Researcher: What is the target?

Modeller: A DUF1491 family protein from Alphaproteobacteria, possibly just one domain of it. The binder is an antibody Fv.

Researcher: And the site?

Modeller: Mainly the target's acidic C-terminal tail, plus a short helix and the acidic loop after it. None of these binders has been made or tested; structures and binding effects alike are predictions.

Researcher: The target sequence is: MRMPRLTSRFFVSALVRQVFTAGSFAATTRKGAEEAGVVFVLVDRMDGTVDLYGPAPQAFMDTAADDRAFELLISQGAREDAQARLESEKRMDPDFWVVEIESKGGTDLLQVVDTGA

The starting design is: VH: QVQLVQSGAEVKKPGASVKVSCKASGYTFTKYFSHWVRQAPGQGLEWMGRINPRNGNTKYAPRLQDRVTMTRDTSTSTVYMELSSLRSEDTAVYYCASPQVPNYYWGQGTTVTVSS VL: DVVMTQSPLSLPVTLGQPASISCKSSQSLPPRYGRRAFNWFQQRPGQSPRRLIYQASKRAPGVPDRFSGSGSGTDFTLKISRVEAEDVGVYYCLQYFNALRLFGQGTRLEIK

Numbering is sequential along each chain, with H: for heavy, L: for light and no prefix for the target. What do H:K31R, H:N52L and H:R54K do?

Modeller: H:K31 in CDR-H1 forms a salt bridge with D108, hydrogen-bonds to the T107 backbone and pairs backbones with V112. In CDR-H2, H:N52 hydrogen-bonds to Q111 and H:R54 rests against it. The variant scores far below the start, with no reliable placement on the target. The charges are preserved, so side-chain shape or the loss of asparagine's polar group may matter.

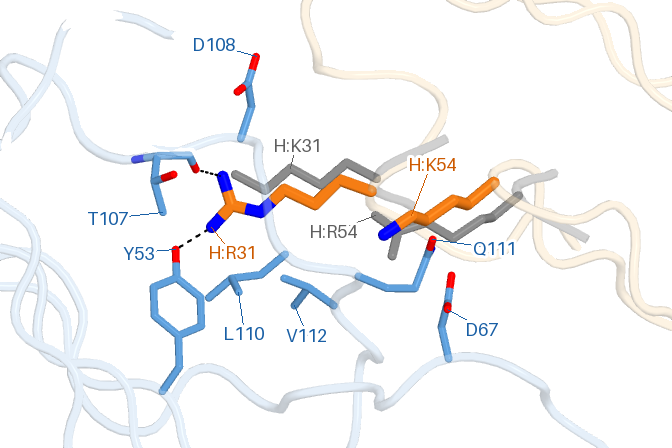
H:K31R and H:R54K near D108, Q111 and V112, with old side chains gray, new ones orange and target residues blue. In every panel, a dashed line is a polar contact in that particular model; the text follows the consensus of the predictions, so the two can differ.

Researcher: What about H:T28N, H:F33Q and L:R36H?

Modeller: H:T28 hydrogen-bonds to D108, H:F33 lies against Q111 and V113, and L:R36 in CDR-L1 makes a salt bridge with E71 and a backbone bond with G116. This step scores far below the start, and its binding mode is uncertain. Losing an aromatic surface and a full positive charge together could explain it.

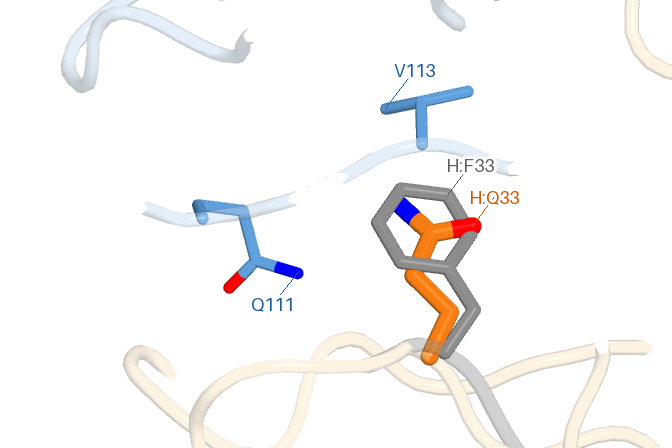
H:F33Q beside Q111 and V113.

Researcher: And H:T30V, H:K31G and H:Y104G?

Modeller: The H:T30 backbone bonds to Q111, H:K31 holds D108 and V112, and H:Y104 in CDR-H3 touches A117. Together the edits score far below the start, leaving no dependable pose. Glycine cannot keep the salt bridge, and two glycines may loosen the loops.

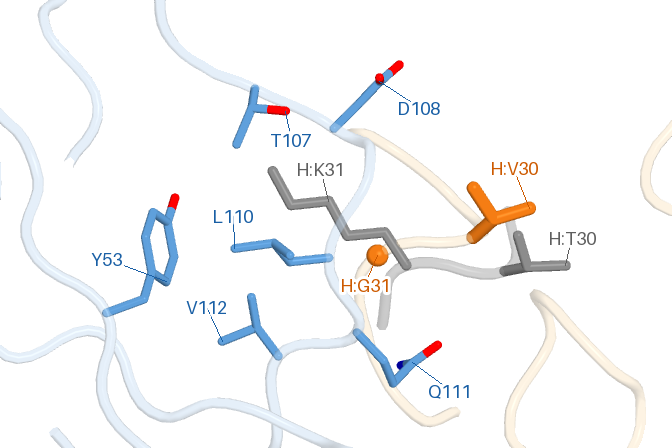
H:K31G and H:T30V near D108, Q111 and V112.

Researcher: How do H:N55S, L:Y33D and L:N98Q fare?

Modeller: H:N55 grazes D66, L:Y33 lies against P57 and F60, and L:N98 in CDR-L3 has no lasting contact. The result scores above the start and becomes the running best, so all three carry forward. L:Q98 pairs backbones with A59, while H:S55 only brushes D67 and L:D33 brushes P57. Some contacts with G116 and A117 disappear. CDR-L3 may sit better against the helix, but no edit can be credited alone.

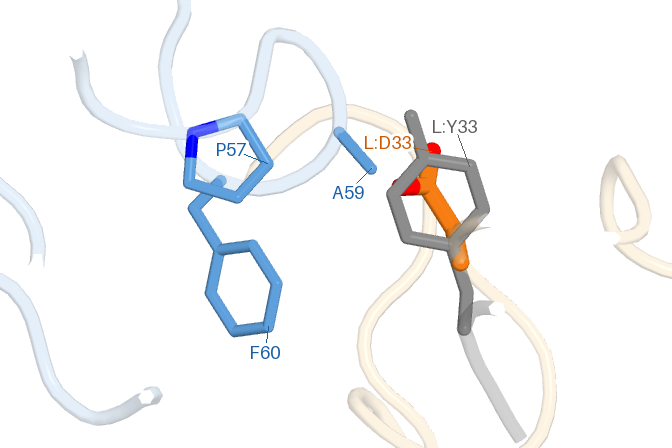
L:Y33D beside P57, A59 and F60.

Researcher: From there, what do H:S55T, H:P99R and L:Y96I do?

Modeller: H:S55 skims D67, H:P99 in CDR-H3 rests on D114, and L:Y96 touches F60 and hydrogen-bonds to D114. They score below the running best. Threonine still skims D67 and isoleucine keeps F60, but H:R99 finds no stable partner. Both L:I96 and the H:V101 backbone lack the earlier bonds to D114. A looser hold there may outweigh new light-chain contacts with A59, T115 and G116.

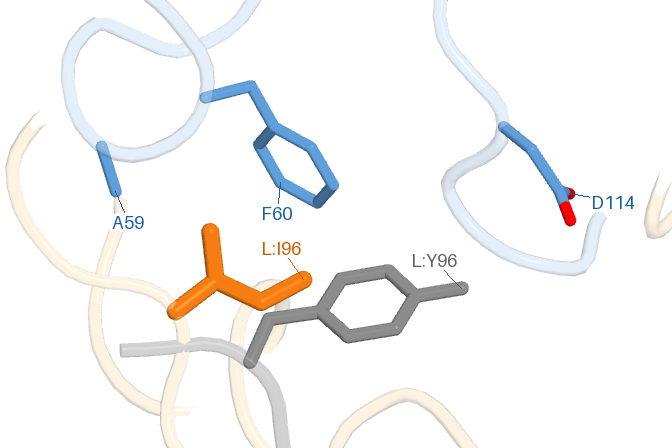
L:Y96I with A59, F60 and D114.

Researcher: And H:R54M alone?

Modeller: H:R54 hydrogen-bonds to the L109 backbone and leans on Q111. Methionine scores below the running best. It keeps the Q111 contact but has no side-chain donor for that bond, and contacts gained at D114 and G116 do not compensate. Arginine's donors and charge probably suit this acidic stretch.

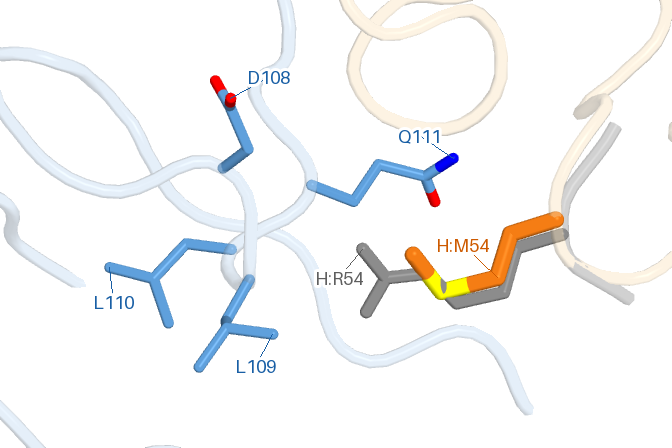
H:R54M near D108, L109 and Q111.

Researcher: What about H:K31Y with H:F33Q and L:R36H?

Modeller: H:K31 holds T107, D108 and V112, H:F33 now touches M61 and Q111, and L:R36 pairs with E71. Against the running best, this scores far below, with no trustworthy pose. Two salt bridges are probably lost. H:F33Q and L:R36H also came together earlier, so their effects remain entangled.

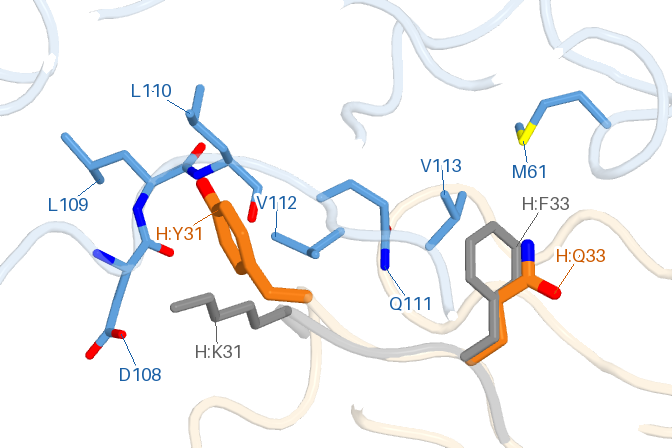
H:K31Y and H:F33Q, laid onto the earlier design's pose, near M61, D108, Q111 and V112.

Researcher: What does L:Q98M do?

Modeller: L:Q98 meets A59 backbone to backbone. The edit scores below the running best. Methionine keeps that same bond, so the contacts do not explain the drop.

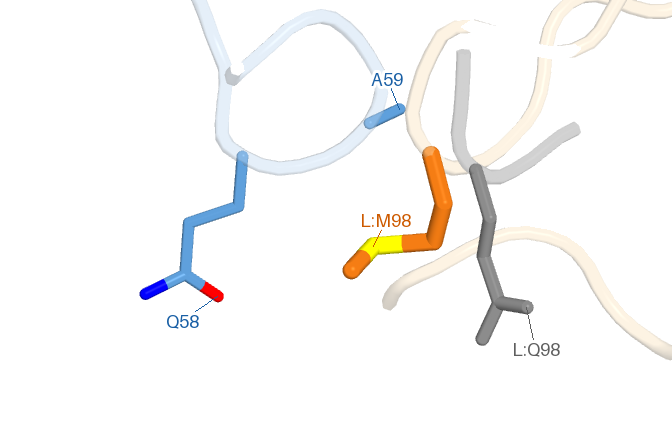
L:Q98M beside Q58 and A59.

Researcher: How about H:V101R, L:R35P and L:R101G?

Modeller: H:V101 in CDR-H3 lies against D114 and T115, its backbone bonding to D114. L:R35 has no steady partner, and L:R101 just grazes F60. This variant scores above the running best and replaces it, carrying all three edits forward. H:R101 keeps valine's contacts, reaches G116 and bonds to the T115 backbone. Neither new light-chain residue holds the target, but L:D33 gains contact with P57 and the Q58 backbone. Arginine's reach plausibly helps, though the light-chain edits may contribute by reshaping their loops.

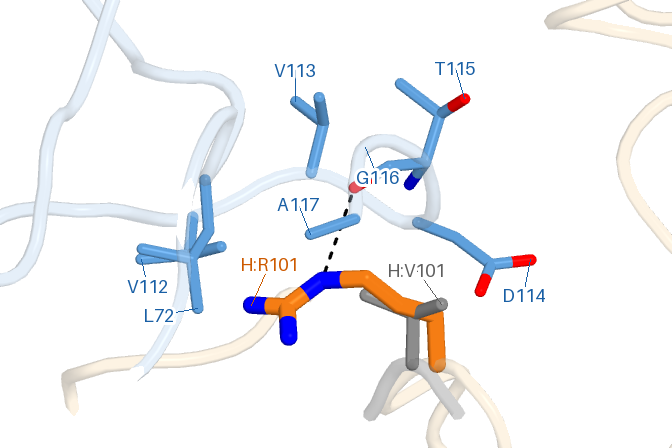
H:V101R along D114, T115 and G116.

Researcher: And H:K31N, H:P53N and L:A99D?

Modeller: H:K31 engages D108, Q111 and V112, while H:P53 brushes Q111. L:A99 pairs backbones with A59 and fits against M61 and D62. The step scores far below the running best, and no convincing pose emerges. Removing a positive charge near D108 and adding a negative one near D62 could both hurt.

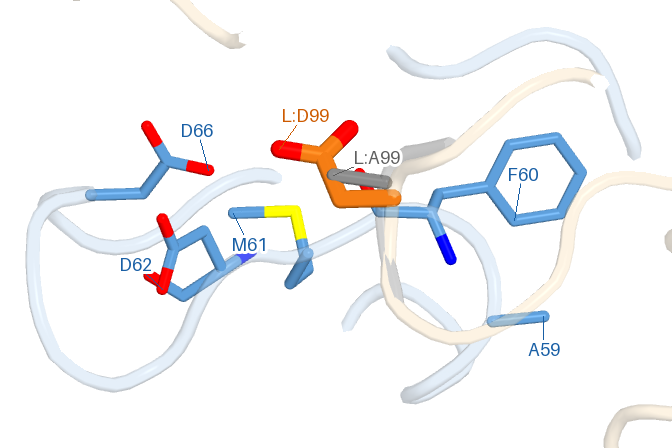
L:A99D, laid onto the earlier design's pose, near A59, M61 and D62.

Researcher: What happens with H:P99L, L:A37G and L:Y96F?

Modeller: H:P99 rests on D114, L:A37 on F60, and L:Y96 on A59 and F60. These score below the running best. Phenylalanine keeps tyrosine's packing, but leucine and glycine make only glancing contact, and H:R101 loses its backbone bond to D114. That bond also vanished in the step containing H:P99R, suggesting that proline helps shape CDR-H3.

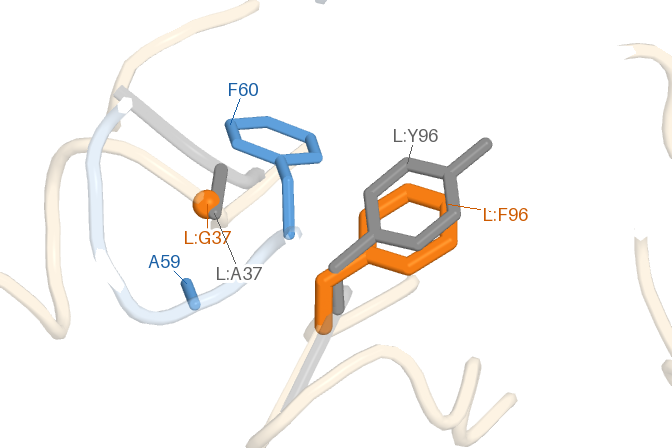
L:Y96F and L:A37G beside A59 and F60.

Researcher: And L:Q55N, L:Y96S and L:A99R?

Modeller: L:Q55 in CDR-L2 hydrogen-bonds to T115 and the G116 backbone. L:Y96 covers A59 and F60, and L:A99 meets A59, M61 and D62. The combination scores far below the running best and adopts a different pose. L:N55 has no lasting contact, L:S96 meets A59 and M61, and L:R99 forms a salt bridge with D67. Losing the ring at F60 and crowding alanine's place may displace the binder.

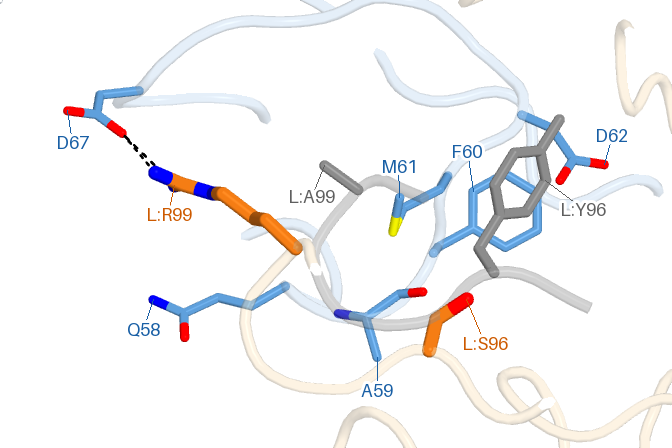
L:A99R and L:Y96S near A59, F60, M61 and D67.

Researcher: What about L:N39Y by itself?

Modeller: L:N39 in CDR-L1 only skims D114. Tyrosine here scores far below the running best. It bonds to the T115 and G116 backbones and lies against G116, but H:R101 loses its packing with T115, H:K59 with D62, and L:L29 with A59. The ring may take up room the tail needs, so its new bonds come at the expense of the wider fit.

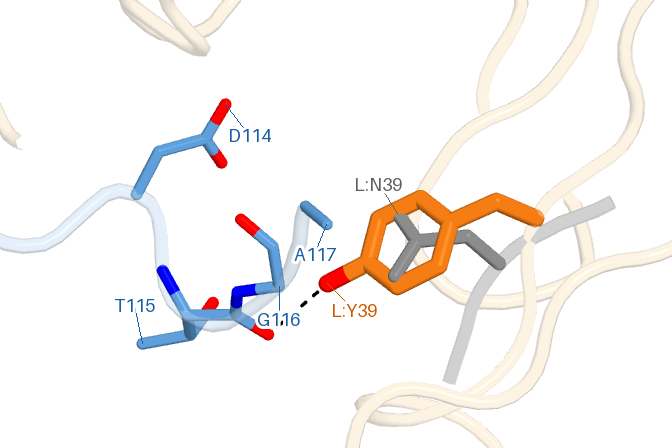
L:N39Y beside D114, T115 and G116.

Researcher: How do H:T28Y, H:N52R and L:Q55F compare?

Modeller: Each replaces a hydrogen-bonding residue: H:T28 bonds to D108, H:N52 to Q111, and L:Q55 to T115 and G116. They score far below the running best, and the pose shifts. H:Y28 has no stable contact, H:R52 pairs with D66, and L:F55 touches A117. H:K31 loses its D108 salt bridge and its hold on V112. The bulkier side chains probably push the tail out of alignment.

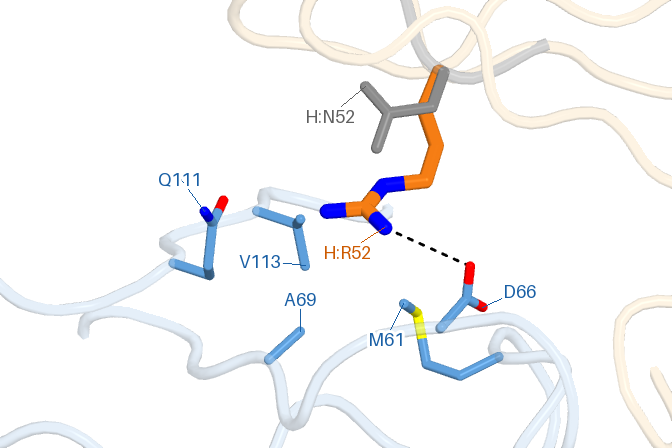
H:N52R, with the old binder laid onto the new pose, near D66 and Q111.

Researcher: And H:N57K?

Modeller: H:N57 in CDR-H2 hydrogen-bonds to the A65 backbone. With lysine, the design scores above the running best, and the edit is kept. H:K57 lies against D67 and forms a salt bridge with it. Nearby, H:R50 gains a bond to the F60 backbone, H:R54 switches its bond from L109 to D108, and H:N52 trades its Q111 bond for packing. A long, positive side chain likely suits this acidic loop.

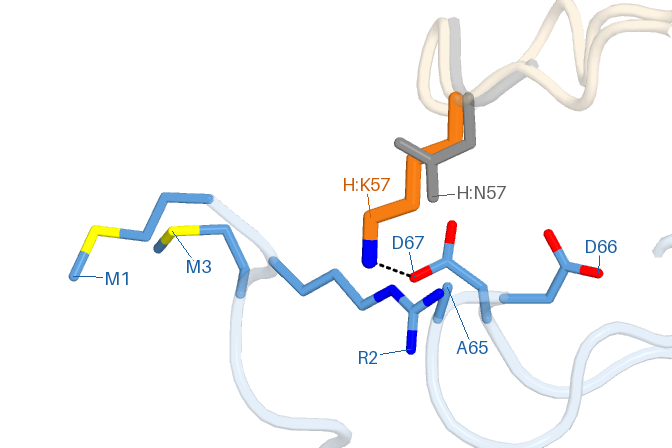
H:N57K near A65, D66 and D67.

Researcher: Which design is best overall?

Modeller: That one, carrying H:N55S, H:N57K, H:V101R, L:Y33D, L:R35P, L:N98Q and L:R101G. It scores far above the start, and its interface is predicted with confidence. Its sequence is: VH: QVQLVQSGAEVKKPGASVKVSCKASGYTFTKYFSHWVRQAPGQGLEWMGRINPRSGKTKYAPRLQDRVTMTRDTSTSTVYMELSSLRSEDTAVYYCASPQRPNYYWGQGTTVTVSS VL: DVVMTQSPLSLPVTLGQPASISCKSSQSLPPRDGPRAFNWFQQRPGQSPRRLIYQASKRAPGVPDRFSGSGSGTDFTLKISRVEAEDVGVYYCLQYFQALGLFGQGTRLEIK

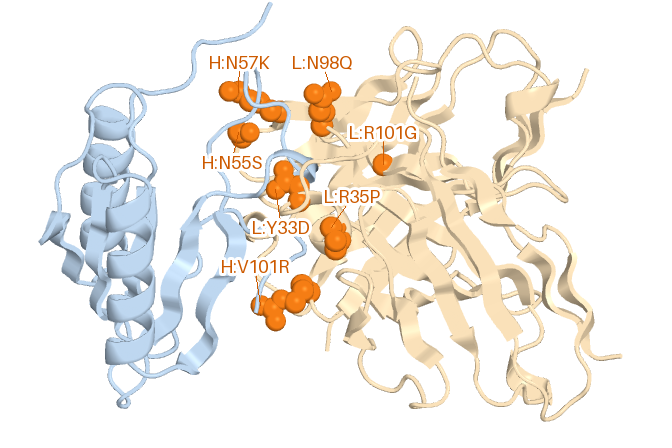
The final complex, target pale blue and binder pale orange, with side chains that differ from the start as orange spheres.

Researcher: So what does this target want from a binder?

Modeller: The predictions favor positive side chains placed at its acidic residues: H:K31 at D108, H:K59 at D62, H:R50 at D66, H:K57 at D67, L:R36 at E71 and the framework's L:R51 at D114. Along the tail, they favor hydrogen-bonding groups at H:T28, H:R54 and L:Q55, with H:F33 and H:N52 against Q111, and H:P99 and H:R101 against D114. At the helix, they favor the L:Y96 ring, small side chains at L:A37 and L:A99, and backbone bonds to A59, with glutamine over methionine at L:Q98.

Single edits argue against a bulky ring at L:N39 and a nonpolar replacement for H:R54. Grouped edits suggest, less firmly, leaving H:K31 and H:P99 alone and avoiding charge at L:A99. Added contacts tend to improve predicted binding only when the hold on both tail and helix survives.